Nanobody mutations against a Nocardioides Aha1-like domain

This site mixed greasy side chains with charges of both signs on one helix, next to an acidic loop and the exposed backbone at the end of the chain. A binder had to cover the nonpolar surface without stranding the polar groups around it. The target was the Activator of Hsp90 ATPase homologue 1/2-like C-terminal domain-containing protein from Nocardioides. All structures and binding effects here were computed, and however reasonable they look, none was measured.

Target sequence: MDPHRHVVALDVDAATAFEVFTERISEWWPEAYSPDPDAFDGVRIEPRVGGLVVMTDIHGDELVLGEVTAWDPGTTYAQTWTLTQDPDSPSSLTVRFADTDTGSEVVVEHGGWHEGNVAHRDKFGDWPLILERFAFVSGT

Starting nanobody: EVQLVESGGGLVQAGESLRLSCAASGSIADAKRVGWYRQPPGKQREGVAAISSYEYLLYAESVKGRFAISKANAKNTVYLQMNSLRPEDTAVYYCKVHKENNFYWGQGTQVTVSS

Predicted complex (target, then binder):
């Protein structure tokens, strides 16, 4: 099964893009892509391999939506993905960053699809809209 | 190459409105993104509002509900309606267009909001 693959051009460097994607994810993650949009309070990523990706609400409740599998600042971020999926059959998200003449290029791939989770693959058609928010927050 | 010229800035009192215009020298209908950025005194440039190629509207949290971005493709012009202005909105406002593989910026227009 092919991953969802998206390319985003930014006019900031790759190091900045990495920070916005990871450390500042709460600024751009849409509340509509949470269990309760009216209660959504943010997303955080623990900055290390084995770190958790955690969504929080205004009541302090937490939902683990993934685990960090690569943390190479300015170059690669990767995580498992369990939001809307069985925690025992995660998909995967890989994000690669590279400097360009005009800023940076970010490649987002949501893959790791197999018979145990492929039924969820078509739920992730909104990556382009989510990534427009990422680009906007980056200053693009 | 696309040239962008902003207009409509000025000095206003808090609570008043301004409408900024950005005239583009070429078509903006096929732009991947058009938008407004601002640089407050002594601070880095920050995003204010943008329209994506899917016509999705994007706003900074500090301006949601007060500012409205629009465009007129037939006039190659981008607008920013700024209502309920606050002193914190004081900045140089820049128009930005992302077209094909290039980013284009205007020269900026000053907006000053007094209390």
């Amino acid at each position: 099964m092919d991953p969802h693959r998206h390319v985003v051009a930014l006019d900031v460097d790759a190091a900045t893009a990495f920070e916005v994607f990871t450390e500042r994810i709460s600024e751009w993650w849409p509340e509509a892509y949470s269990p309760d949009p009216d209660a959504f309070d943010g997303v955080r990523i623990e900055p290390r391999v084995g770190g958790l990706v955690v969504m929080t609400d205004i009541h302090g409740d937490e939902l683990v939506l993934g685990e960090v599998t690569a943390w190479d600042p300015g170059t690669t971020y990767a995580q498992t993905w369990t939001l809307t999926q069985d925690p025992d059959s995660p998909s995967s998200l890989t994000v690669r960053f590279a400097d360009t003449d005009t800023g940076s290029e970010v490649v987002v791939e949501h893959g790791g699809w197999h018979e145990g989770n492929v039924a969820h693959r078509d739920k992730f058609g909104d990556w382009p809209l989510i990534l427009e928010r990422f680009a906007f927050v980056s200053g693009t | 190459e696309v040239q962008l010229v902003e207009s409509g800035g000025g000095l206003v009192q808090a609570g008043e409105s301004l409408r900024l215009s950005c005239a583009a020298s070429g078509s903006i209908a096929d732009a991947k993104r058009v938008g407004w950025y601002r640089q407050p005194p002594g601070k880095q440039r920050e995003g204010v509002a943008a329209i994506s190629s899917y016509e999705y509207l994007l706003y900074a949290e500090s301006v949601k509900g007060r500012f409205a971005i629009s465009k007129a493709n037939a006039k190659n012009t981008v607008y920013l309606q700024m209502n309920s202005l606050r002193p914190e909105d004081t900045a140089v406002y820049y128009c930005k267009v992302h077209k094909e593989n290039n980013f284009y910026w205007g020269q900026g227009t000053q907006v000053t909001v007094s209390s």

Numbering runs sequentially along each chain and follows no antibody scheme. At the start, the binder's Arg33 (CDR1) and Ala50, Ser52 and Leu58 (CDR2) faced the target helix bearing Glu132, Arg133 and Phe136. Framework Tyr37 met the target's Gly139 and Thr140, while Lys96 (CDR3) formed a salt bridge with target Asp11. Each mutant was compared with the parent, the best design up to that point. All mutations were in the binder.

Mutant 1. L58H changed a CDR2 leucine that lay against target Glu132, Arg133 and Phe136. The mutant ranked lower and was dropped. Histidine covered the same residues but made no hydrogen bond, so it may have buried polar atoms without compensation in this setting.

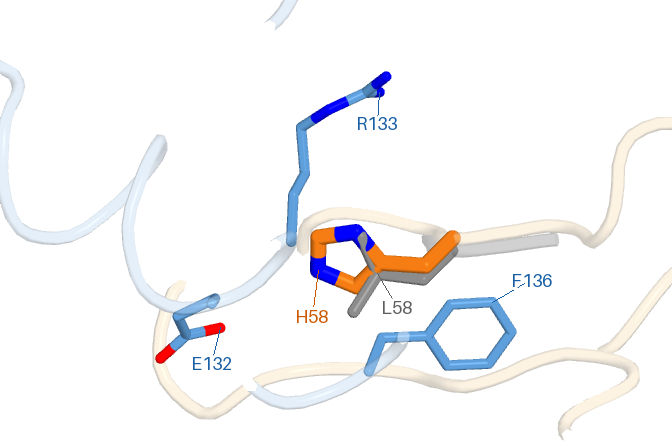
L58H beside target Glu132, Arg133 and Phe136, with the old side chain gray, the new one orange and target residues blue. These views use one predicted model apiece and draw its polar contacts as dashes; the text counts only contacts that most of the models share.

Mutant 2. S52Y replaced a small CDR2 residue nestled against target Glu132. It was predicted to be severely damaging, and the binder could no longer be placed reliably. There was probably no room for an aromatic ring so close to the helix.

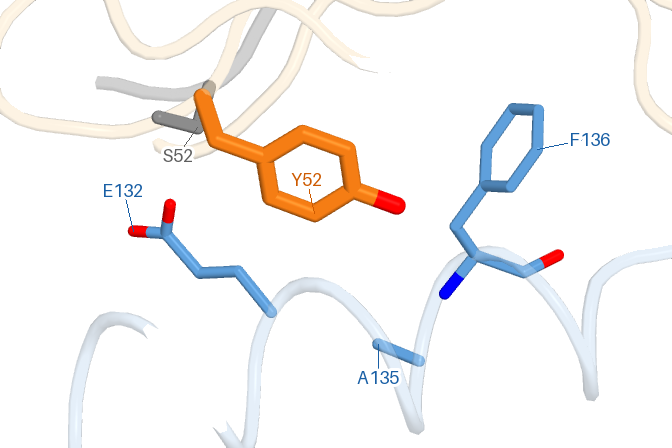
S52Y with target Glu132, Ala135 and Phe136.

Mutant 3. Y59L altered a CDR2 tyrosine that only grazed target Phe136. The ranking hardly moved, and the parent stayed. Leucine made equally little contact, suggesting that this side chain contributed little to the interface.

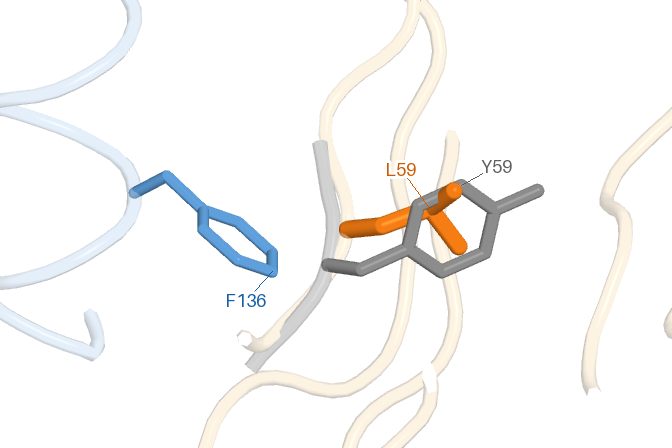
Y59L near target Phe136.

Mutant 4. R33M removed the CDR1 arginine that formed a salt bridge with target Glu132 and hydrogen-bonded to the backbone of Glu132 and Thr140. This mutant ranked higher and became the parent. Methionine simply rested against Glu132. Elsewhere, binder Tyr37 gained a hydrogen bond to the Phe136 backbone, Trp105 gained one to target Asp11, and Lys64 was no longer close to the like charge of target Arg133. Burying arginine may have cost more than its bonds repaid, whereas a flexible, neutral chain could let the interface settle.

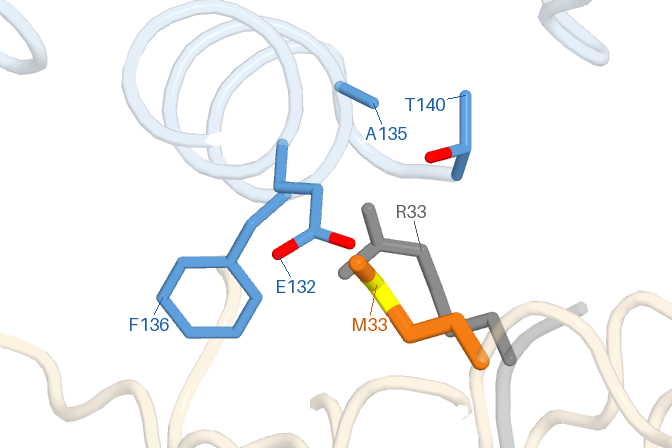
R33M among target Glu132, Ala135, Phe136 and Thr140.

Mutant 5. N101S shortened a CDR3 residue at the fringe of target Thr102. The mutation was predicted to be tolerated but was not kept. Serine stayed just as peripheral, which probably explains the lack of change.

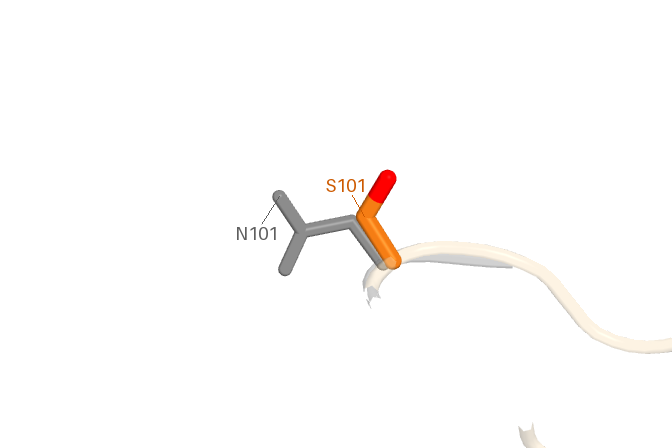
N101S, with no target residue near enough to be drawn.

Mutant 6. F103D put an acid in place of the CDR3 ring that covered target Ala9, Leu10 and Asp11. The mutant ranked level with the parent, which was retained. Aspartate found no lasting partner, and the salt bridge to Asp11 passed from binder Lys96 to Arg45. Binder Gly47 made a backbone hydrogen bond with target Phe136, while Met33 left Glu132. A shifted pose seems to have offset the loss of the ring, so the tie did not show that position 103 was idle.

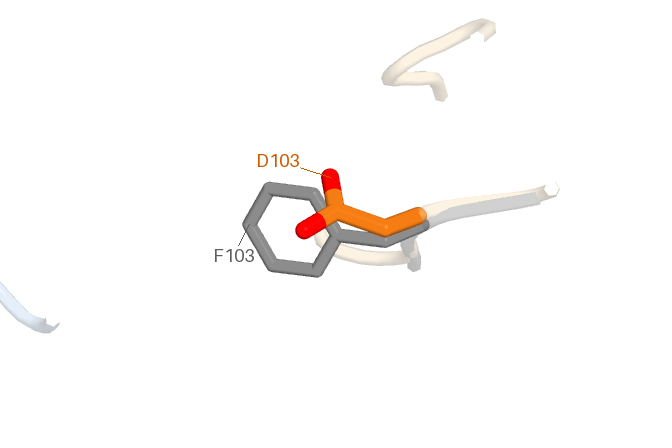
F103D, with the old binder laid onto the new pose and no target residue near enough to be drawn.

Mutant 7. L58V trimmed the leucine, which in this parent touched target Glu132 and Phe136. The mutant ranked far lower. Valine contacted Arg133 and Phe136, but both it and binder Met33 lost touch with Glu132, and Lys64 again approached target Arg133. The shorter, β-branched side chain probably could not span this face of the helix.

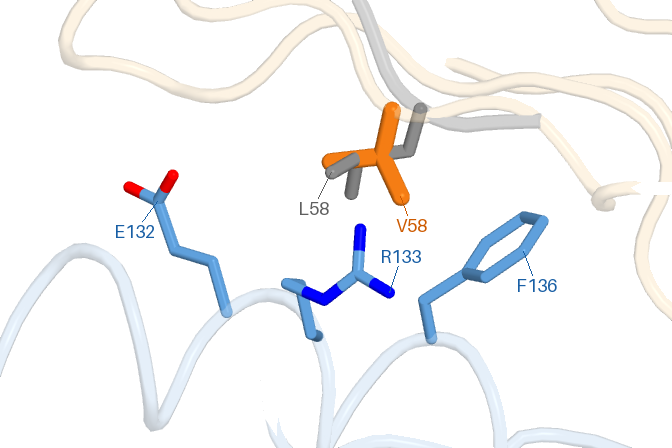
L58V with target Glu132, Arg133 and Phe136.

Mutant 8. L58H, N101T and F103W were made together. Leu58 had lain on target Glu132 and Phe136, Asn101 had brushed Thr102, and Phe103 had covered Ala9, Leu10 and Asp11. The combination was predicted to be advantageous and was carried forward. His58 now hydrogen-bonded to Glu132 and also contacted Arg133 and Phe136. Trp103 covered the same patch with a larger ring, and Thr101 stayed marginal. Binder Arg45 gained a bond to the Thr140 backbone, while Trp105 lost its bond to Asp11. Unlike in mutant 1, histidine had a polar partner, perhaps because Arg33 no longer engaged Glu132, but no single mutation could be credited.

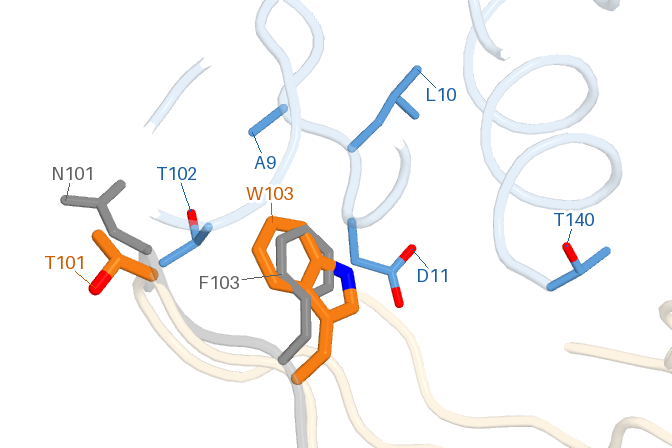
F103W and N101T with target Ala9, Leu10, Asp11, Thr102 and Thr140.

Mutant 9. Y54W enlarged a CDR2 ring that scarcely reached target Glu132. The predicted effect was strongly damaging. Tryptophan leaned on target Pro128 and Leu129, but binder Tyr37 lost its packing against Thr140 and Lys96 lost its bond to the Gly139 backbone. Bulk at one edge may have levered the other edge away.

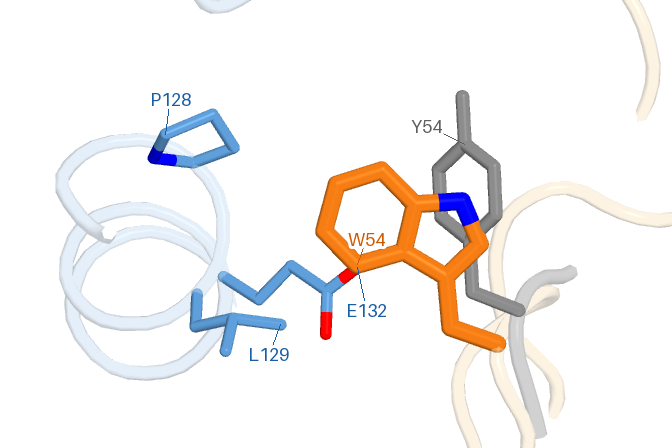
Y54W with target Pro128, Leu129 and Glu132.

Mutant 10. H58W replaced the histidine that hydrogen-bonded to target Glu132 and lay over Arg133 and Phe136. The mutant fell far below the parent, and its modelled pose was unreliable. The indole was probably too large for a position that had accommodated leucine and histidine.

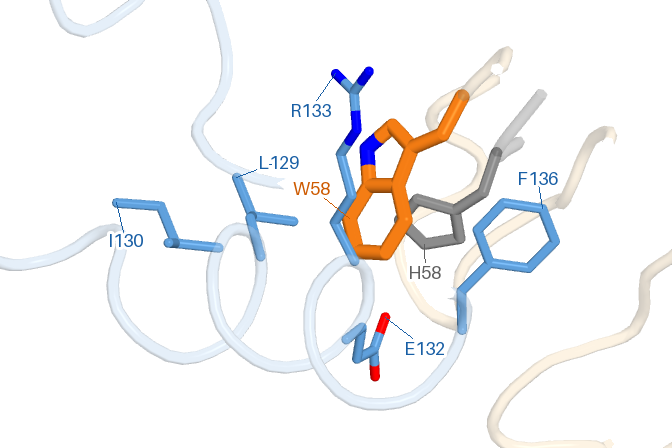
H58W with target Leu129, Ile130, Glu132, Arg133 and Phe136.

Mutant 11. Y54H put a smaller ring at the tyrosine that skimmed target Glu132. It was predicted to be tolerated, with no gain to carry forward. Histidine did hydrogen-bond to Glu132, but a bond at the rim may have been worth little more than the bonds to water it replaced.

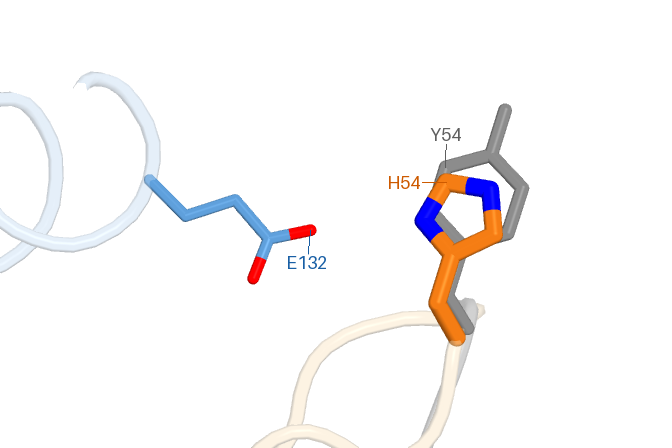
Y54H beside target Glu132.

Mutant 12. M33R, H58L and W103F restored three starting residues. Met33 had touched target Glu132 and Phe136, His58 had bonded to Glu132, and Trp103 had covered Ala9, Leu10 and Asp11. This mutant ranked much lower. Arg33 regained its salt bridge, but Leu58 could not hydrogen-bond to Glu132, Phe103 shifted off Ala9, and binder Tyr37 lost its hold on Phe136. Only Thr101 now differed from the start, which suggested that it could not sustain the earlier gains alone.

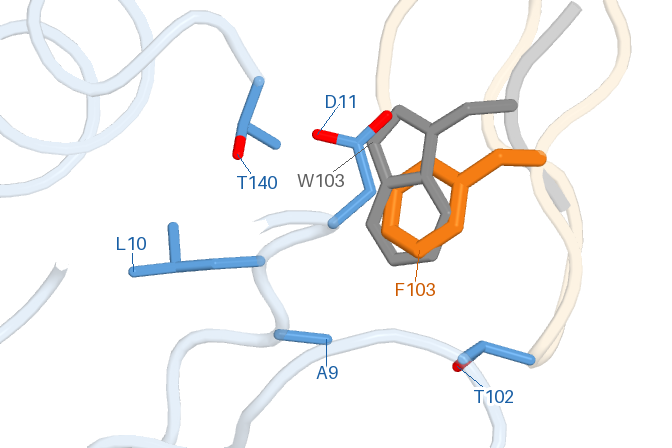
W103F with target Ala9, Leu10, Asp11, Thr102 and Thr140.

Mutant 13. Y59Q placed an amide where tyrosine made glancing contact with target Phe136. The ranking was essentially unchanged, and the parent stayed. Glutamine remained on the margin, as leucine had, so side-chain polarity seemed to matter little here.

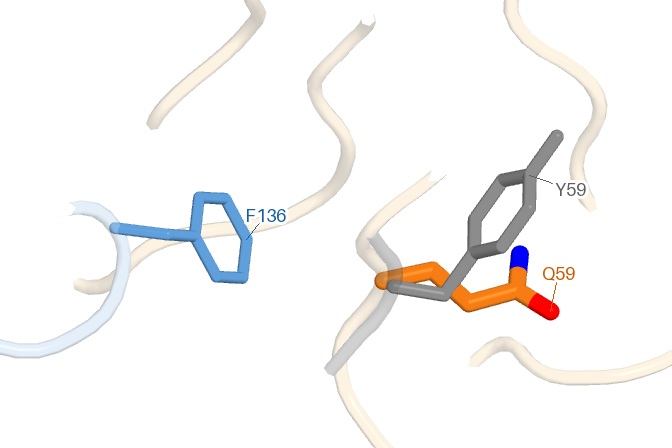
Y59Q near target Phe136.

Mutant 14. Y56N changed a CDR2 tyrosine that rested on target Leu129. The mutant outranked the parent and replaced it. Asparagine kept the Leu129 contact and added a hydrogen bond to Glu132. A compact, neutral donor apparently suited a spot between a greasy side chain and a carboxylate.

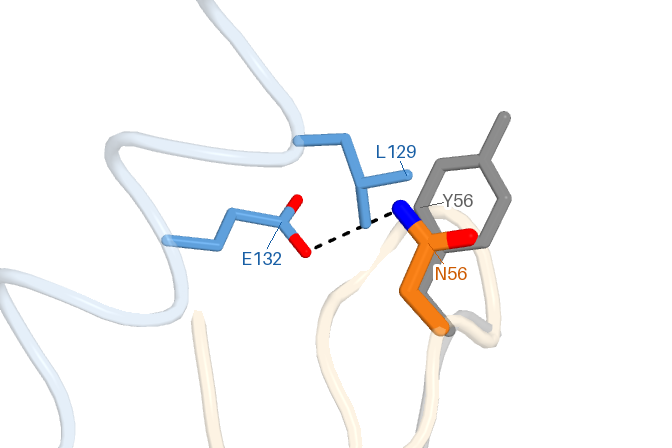
Y56N with target Leu129 and Glu132.

Mutant 15. S52P, N56R and Y59P all fell in CDR2. Ser52 and Asn56 had hydrogen-bonded to target Glu132, Asn56 had also touched Leu129, and Tyr59 had made a backbone hydrogen bond to Arg133. Together they were predicted to be highly damaging, and no dependable complex emerged. Prolines lack a backbone NH and could have distorted CDR2, while arginine may have crowded the helix. Their separate effects were unresolved.

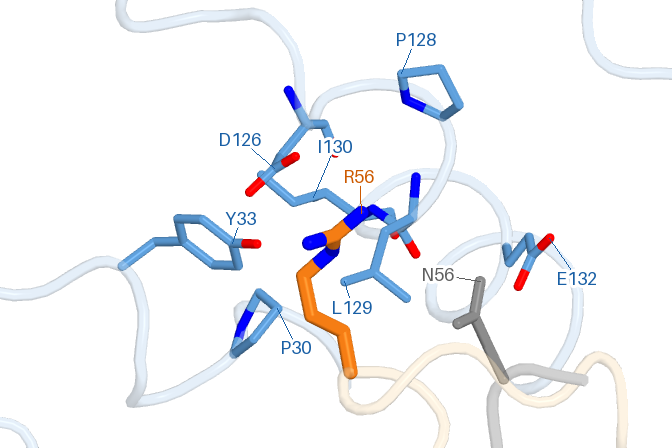
N56R laid onto the earlier design's pose, with target residues including Asp126, Pro128, Leu129 and Glu132.

Mutant 16. N56D swapped an amide for a carboxylate at the residue that touched target Leu129 and bonded to Glu132. The mutant ranked far lower, with no trustworthy binding mode. Since the shape hardly changed, the likely cause was the loss of a hydrogen-bond donor and the arrival of a negative charge beside Glu132.

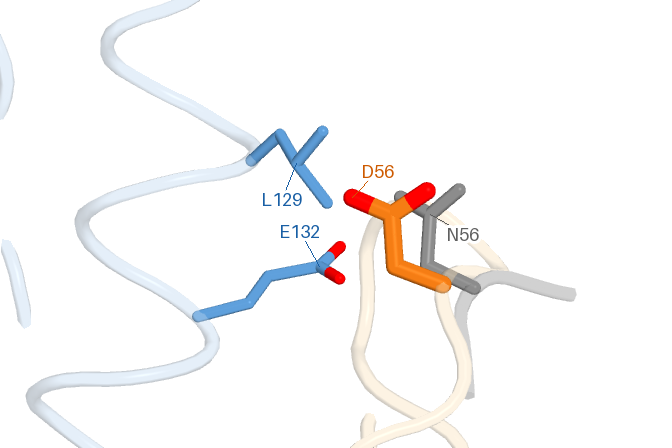
N56D laid onto the earlier design's pose, with target Leu129 and Glu132.

Mutant 17. M33R, A50E and Y54N were combined. Met33 had lain against target Glu132 and Phe136, Ala50 against Phe136, and Tyr54 at the edge of Glu132. The set was predicted to be very damaging. Arg33 turned toward Ala135 and the Ala9 backbone without forming a salt bridge, Glu50 sat against Phe136, and Asn54 bonded to Glu132. Binder Tyr37 lost its contacts with Phe136, and Arg45 lost its bond to Thr140. Placing charges around the phenyl ring was a plausible cause, though none of the mutations was isolated.

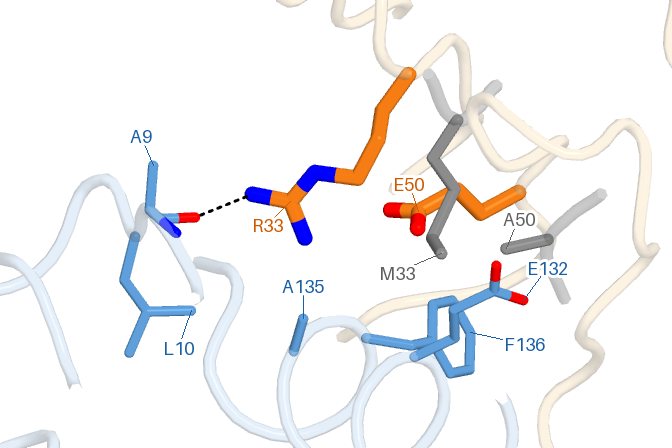
M33R and A50E with target Ala9, Leu10, Glu132, Ala135 and Phe136.

Mutant 18. H58F, E100G and W103F changed the histidine bonded to target Glu132, a CDR3 glutamate with no stable contact, and the tryptophan over Ala9, Leu10 and Asp11. The mutant ranked lower and was set aside. Phe58 spread as far as Leu129 but could not hydrogen-bond to Glu132, and binder Tyr59 lost its backbone bond to Arg133. Phe103 still covered its patch, and Gly100 made no lasting contact. The added packing may not have repaid the lost bonds, although the CDR3 mutations could also have contributed.

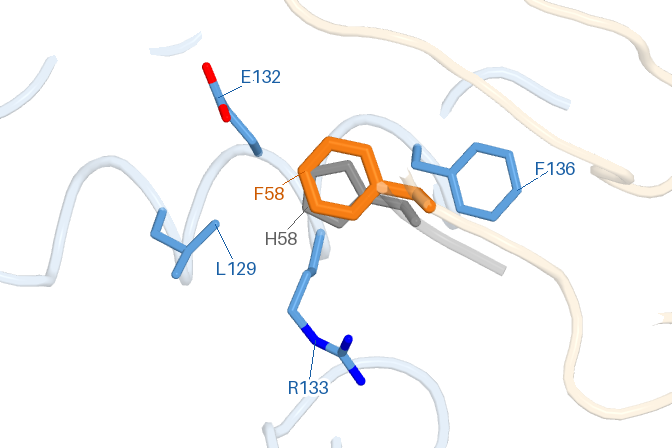
H58F with target Leu129, Glu132, Arg133 and Phe136.

The best design was mutant 14, carrying R33M, Y56N, L58H, N101T and F103W. It ranked far higher than the start, and its interface was predicted with confidence.

Final sequence: EVQLVESGGGLVQAGESLRLSCAASGSIADAKMVGWYRQPPGKQREGVAAISSYENLHYAESVKGRFAISKANAKNTVYLQMNSLRPEDTAVYYCKVHKETNWYWGQGTQVTVSS

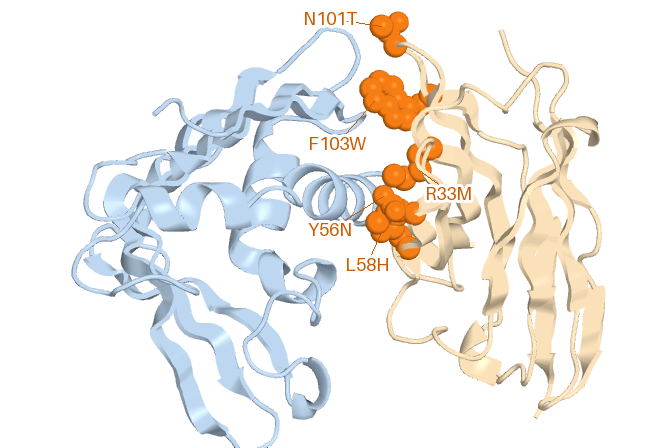
The final complex, with the target pale blue, the binder pale orange and the side chains that differ from the start as orange spheres.

The predictions favored a binder that surrounded target Glu132 with neutral hydrogen-bonding groups: serine at binder position 52, asparagine at 56 and histidine at 58, the last only in the company of other mutations. Around target Phe136, they favored uncharged packing from Met33, Ala50 and Tyr37, with methionine preferred to a salt-bridging arginine. At the other end of the interface, the best design used Tyr37, Arg45 and Lys96 to bond to the backbone of target Gly139 and Thr140, and paired Lys96 with Asp11. Its Trp103 covered target Ala9 and Leu10, although that ring was never shown to be essential. The side chains at 59 and 101 accepted the single substitutions tried.

The modelled preferences argued against large rings at 52, tryptophan at 54 or 58, valine at 58 and an acid at 56. On the weaker evidence of combined mutations, they also argued against prolines in CDR2 and a charge at 50. Overall, they favored modestly sized, uncharged side chains along the helix, with hydrogen-bond donors facing Glu132.